The target is the Veg protein from Clostridiaceae.

Target sequence: MKSINELELPSNGQTVIIKEIFGKKKIRRTECIVKGIYPNFIVVEHVDSKVRESFMKVDFFTGILKFEKCS

Starting binder sequence: SAIEEVRRLAEEFMEVARRAKAASGAERRRLERELERIAERIMSIVSGGSLEVFLVFLNLDADILEAAEGDGPLFEATNPLYRFSRAQKRRYYQ

Every structure and every effect on binding described here was predicted by computation, not measured.

The first step combined R28K, L51R, N59S and L65D in the binder. R28 and L51 had no lasting contact with the target. N59 lay against the target's V51 and R52 and hydrogen-bonded to the R52 backbone, while L65 rested on the target's F41 and M56. The variant ranked about the same, so the starting design remained the running best. S59 still bonded to the R52 backbone, and D65 kept F41 while trading M56 for a hydrogen bond to the target's S54. Both positions seemed to accept small polar residues, though gains and losses could have cancelled.

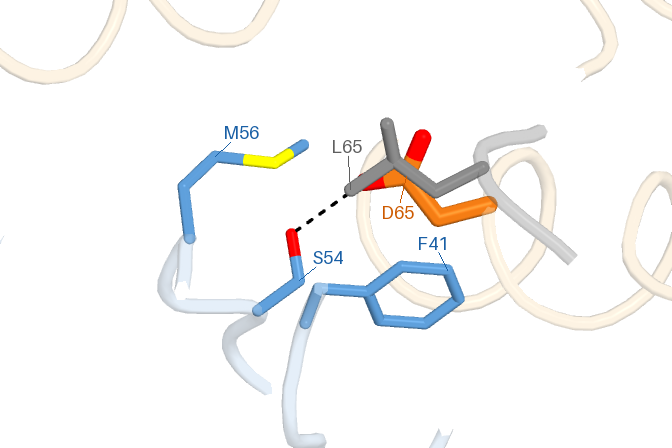
The binder's L65D near the target's F41, S54 and M56, with the old side chain in gray, the new one in orange and target residues in blue. In every panel, a dashed line is a polar contact in that particular model; the text counts only contacts that most of the models share.

Step two tried N59M alone, replacing the asparagine that bonded to the target's R52 backbone. The modelled interaction became far weaker. Methionine only grazed R52, and the binder's L55 and L58 lost their hold on the target's V51. Its side chain cannot donate a hydrogen bond, which probably loosened this stretch of helix 3 from the target's strand.

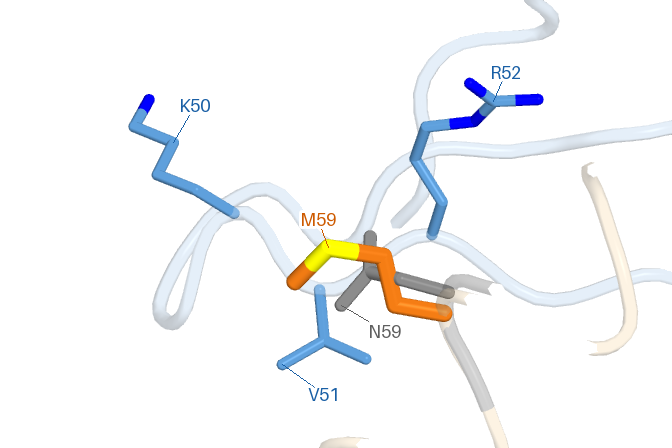
N59M beside the target's K50, V51 and R52.

Next came A67V, at a helix 3 position with no regular target contact. This mutation was expected to enhance affinity, and it joined the running best. Valine made no contact either, but the binder's N59 gained a backbone-to-backbone hydrogen bond with the target's R52, and E66 formed a salt bridge to the same arginine. The binder's R86 lost its bond to the target's I21 backbone. The benefit was presumably indirect, perhaps a small change in how the helix sat.

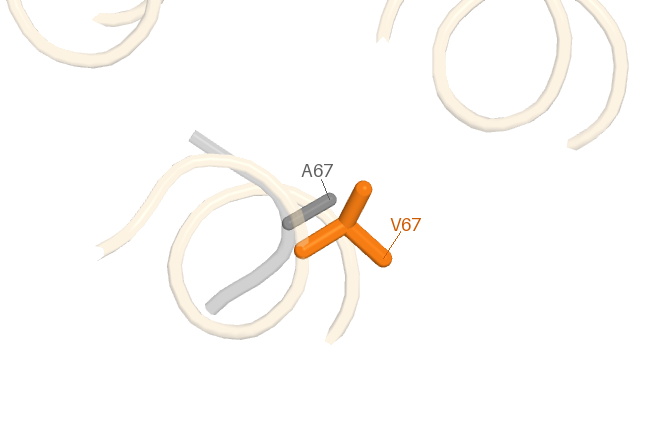
A67V, with no target residue near enough to draw.

Step four applied N59M to the new running best, where the asparagine gripped the target's R52 through both side chain and backbone. The variant ranked far worse and could not be placed reliably on the target. Losing the side-chain hydrogen bond was again a plausible cause.

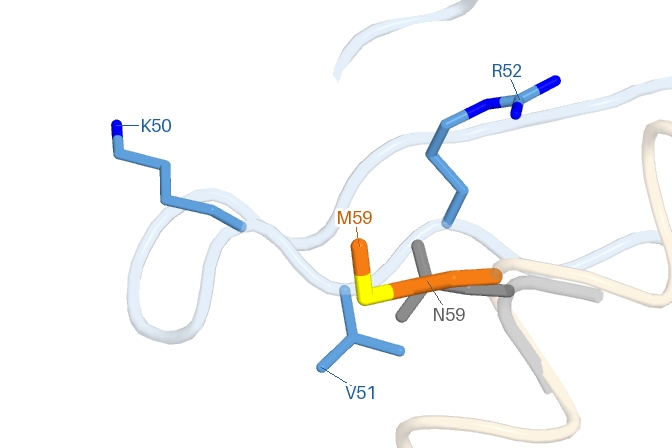
N59M overlaid on the earlier design's pose, near the target's K50, V51 and R52.

Step five brought G49S, L65H, E69A and F75L together. G49 sat in a loop without touching the target. The other residues gathered around the target's F41, with L65 also reaching M56, E69 reaching Y38 and P39, and F75 reaching N40 and M56. The modelled interaction got stronger, and all four mutations were carried forward.

H65, A69 and L75 each kept F41, with H65 also meeting the target's S54 and L75 retaining N40. S49 made no contact. Elsewhere, the binder's A62 settled against the target's R52 and E53, and E66 against V43. Smaller side chains at 69 and 75 may have let helix 3 sit more snugly, but no single mutation could be given the credit.

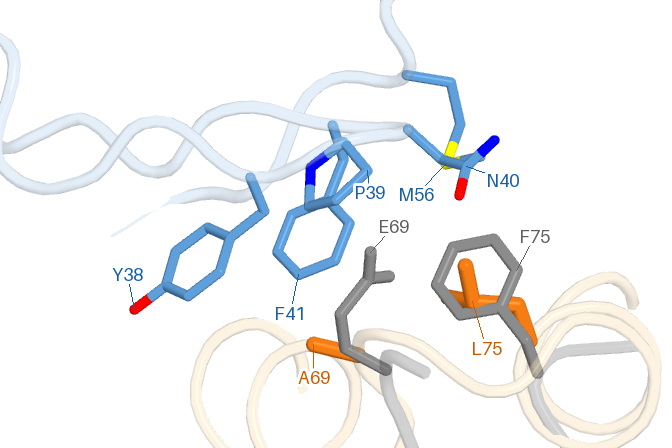
F75L and E69A around the target's Y38, P39, N40, F41 and M56.

E76A then removed a charge from a helix 4 position that did not engage the target. Predicted affinity was essentially unchanged, and the mutation was not kept. Alanine also stayed clear of the target, and a new hydrogen bond from the backbone of the binder's R90 to the target's K26 brought no evident benefit.

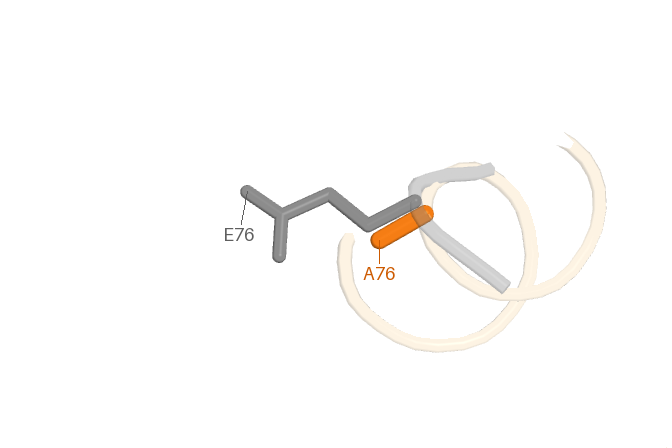
E76A, with no target residue close enough to show.

In step seven, V56A shortened a helix 3 side chain that had no steady partner on the target. The design ranked level with the running best, which stayed in place. A56 found no partner either, and the binder's N59 lost some packing against the target's R52 while keeping its hydrogen bond.

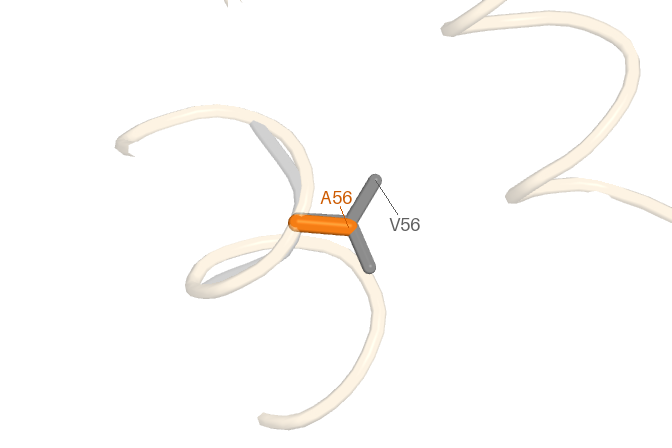
V56A, with no target residue within drawing range.

I45V trimmed a helix 2 residue that lay outside the interface. The modelled interaction held steady and the mutation was dropped. No contacts changed, as might be expected of a conservative swap away from the target.

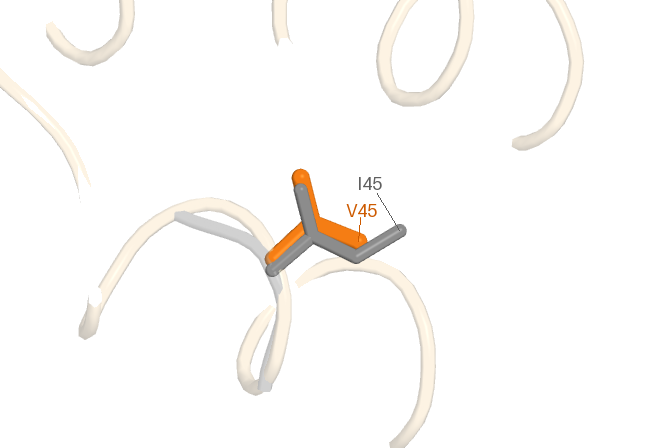
I45V, with no nearby target residue to display.

Step nine combined L58V, A62M, A69V and K89E. On the target, L58 had touched V51 and E53, A62 had touched R52 and E53, and A69 had touched F41. K89 lay against the target's F22 and formed salt bridges with E20 and E53. The set was expected to reduce affinity sharply, and no trustworthy binding arrangement emerged. Glutamate at 89 would face acidic residues that lysine had attracted, and methionine at 62 might crowd a close fit, but these effects were not tested separately.

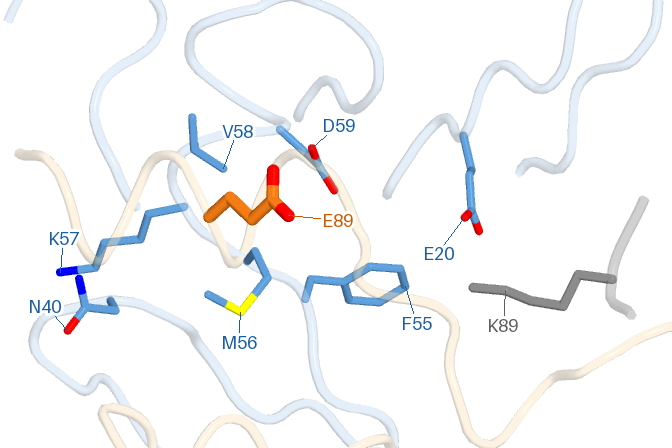
K89E overlaid on the earlier design's pose, with the target's E20, N40, F55, M56 and D59 among the residues drawn.

Step ten paired L58V with D63L, R86I and Y93F. L58 rested on the target's V51 and E53, D63 formed a salt bridge with R52, and Y93 leaned on R28. The binder's R86 paired with the target's E20, bonded to the I21 backbone and touched F22. This variant ranked worse.

V58 and F93 kept their predecessors' contacts, but L63 made none and I86 only brushed the target's D59. Replacing charged partners with hydrocarbon side chains was the likeliest cost. New links from the binder's H65 to the target's S54, and from R83 to D59, evidently did not make up for it.

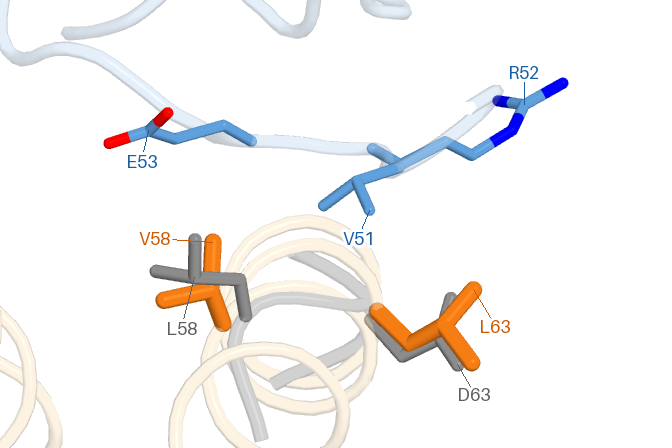
L58V and D63L alongside the target's V51, R52 and E53.

N59F put an aromatic ring in place of the asparagine that contacted the target's V51 and R52. Predicted affinity fell steeply. F59 still touched R52 and formed a backbone-to-backbone bond with it, but the side-chain hydrogen bond and the V51 contact were gone. Since serine had been tolerated, albeit among other mutations, the site appeared to need a compact polar side chain.

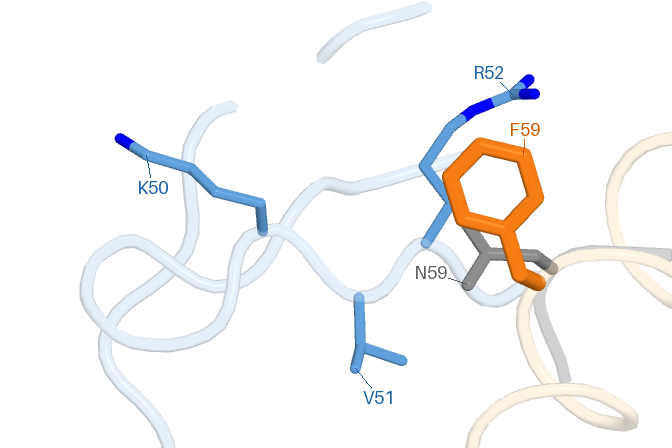
N59F next to the target's K50, V51 and R52.

Step twelve introduced L58P, E66Q, L75K and K89G. L58 had covered the target's V51 and E53, E66 had hydrogen-bonded to Y38 and touched V43, and L75 had met N40 and F41. K89 had supplied salt bridges to the target's E20 and E53. The design ranked far worse, and its position on the target was too uncertain to read contacts from. Proline and glycine both tend to destabilize helices, and glycine cannot form salt bridges, so several causes were plausible.

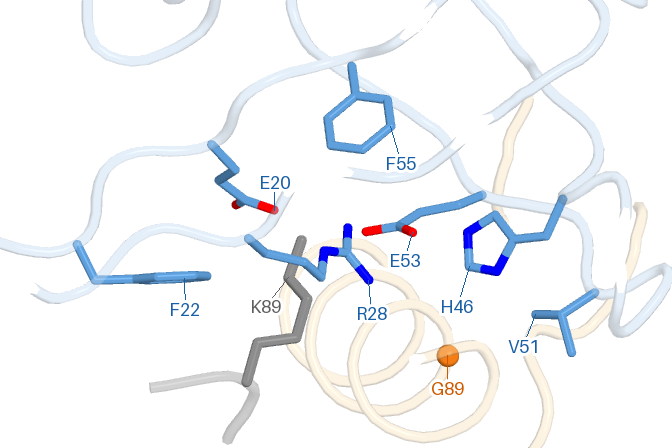
K89G overlaid on the earlier design's pose, with target residues including E20, F22, R28 and E53.

E66R reversed the charge of the binder glutamate that bonded to the target's Y38 and lay against V43. The modelled interaction got weaker. Arginine touched the target's Y38 and F41, but lost the hydrogen bond and brought a positive charge close to R52. Both the missing bond and the repulsion probably contributed.

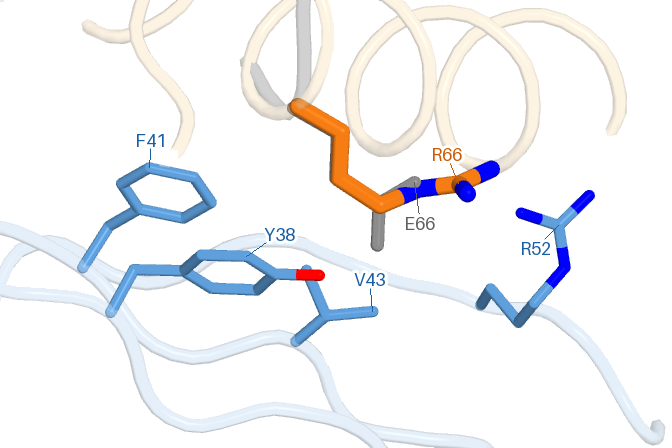
E66R among the target's Y38, F41, V43 and R52.

With G48R, a helix 2 glycine that made no target contact gained a long, charged side chain. The ranking hardly moved, and the running best stood. The arginine formed no lasting contact, which likely explained the indifference.

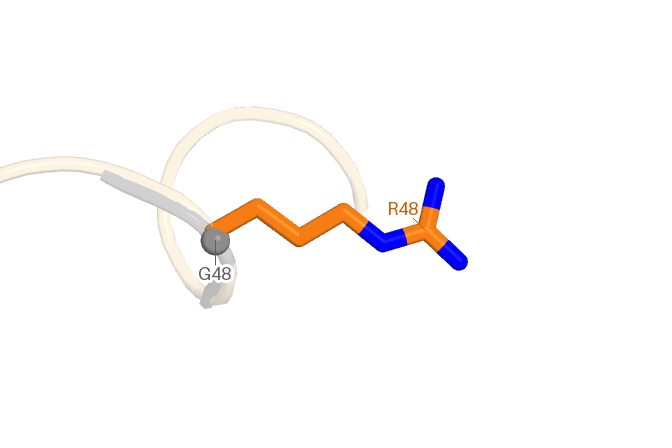
G48R, with no target residue near enough to appear.

H65W enlarged the binder ring that sat against the target's F41 and S54. It was expected to reduce affinity. Tryptophan kept those neighbours and also reached the target's M56, but the binder's L75 lost touch with N40. The bulkier ring may have crowded a site that had accommodated leucine, aspartate and histidine.

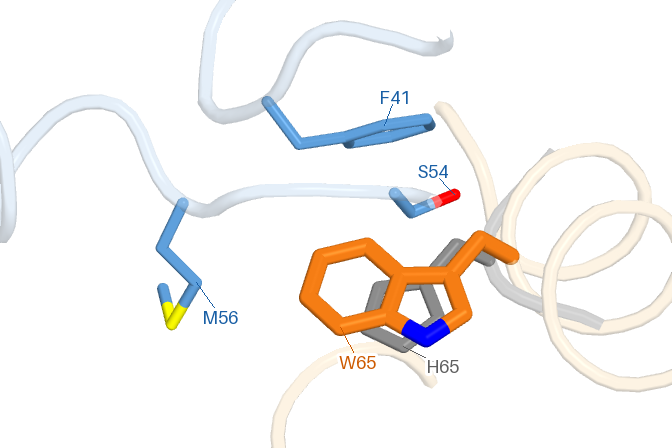
H65W by the target's F41, S54 and M56.

In step sixteen, N59P replaced the asparagine hydrogen-bonded to the target's R52 backbone. The modelled interaction was much weaker. Proline scarcely reached V51 and R52, and other links disappeared: the binder's L55 with the target's V51, E66 with Y38, and R86 with the I21 backbone. Proline has no hydrogen bond donor and can kink a helix, which could explain such widespread losses.

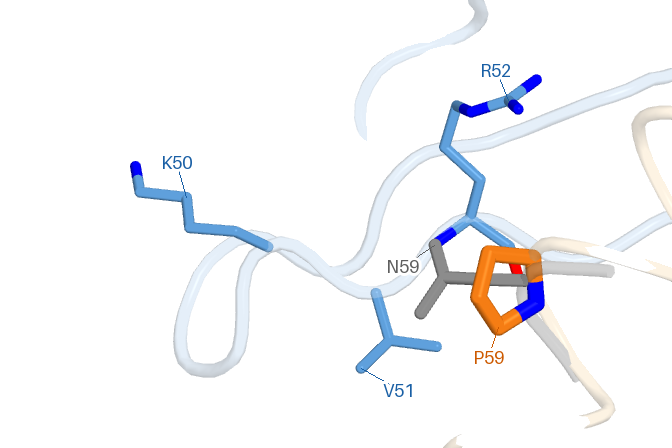
N59P facing the target's K50, V51 and R52.

The best design overall came from step five and carried G49S, L65H, A67V, E69A and F75L. It ranked far better than the start, and its interface was predicted with confidence.

Final binder sequence: SAIEEVRRLAEEFMEVARRAKAASGAERRRLERELERIAERIMSIVSGSSLEVFLVFLNLDADIHEVAAGDGPLLEATNPLYRFSRAQKRRYYQ

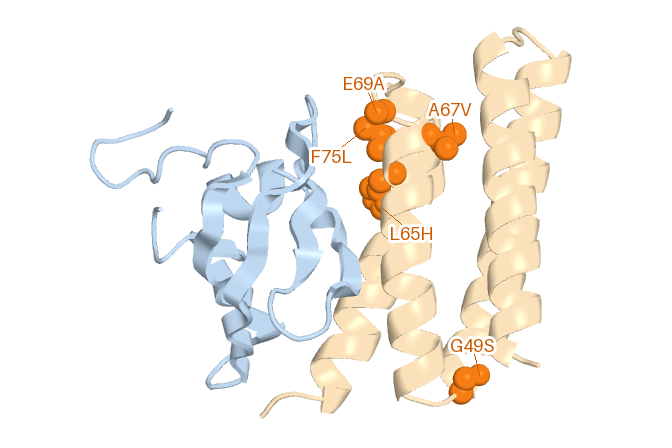
The final complex, with the target in pale blue, the binder in pale orange and side chains that differ from the start as orange spheres.

For this target, the predictions favor a small polar residue at binder position 59 that can hydrogen-bond to the target's R52 backbone. Around it, they favor leucines at 55 and 58 against the target's V51, alanine at 62, and acidic residues at 63 and 66 for the target's R52 and Y38. The target's F41 appears well served by modest side chains, such as the binder's H65, A69 and L75.

On helix 4, the favored design keeps R86 and K89 facing the target's acidic E20 and E53, although the evidence for those charges came only from combined mutations. It also retains Y82 against the target's F55, M56 and D59, and R90 against F22, neither of which was varied. The changes to avoid, as modelled, are large nonpolar residues or proline at 59, tryptophan at 65, arginine at 66 and, more tentatively, removal of the salt bridges at 63, 86 and 89.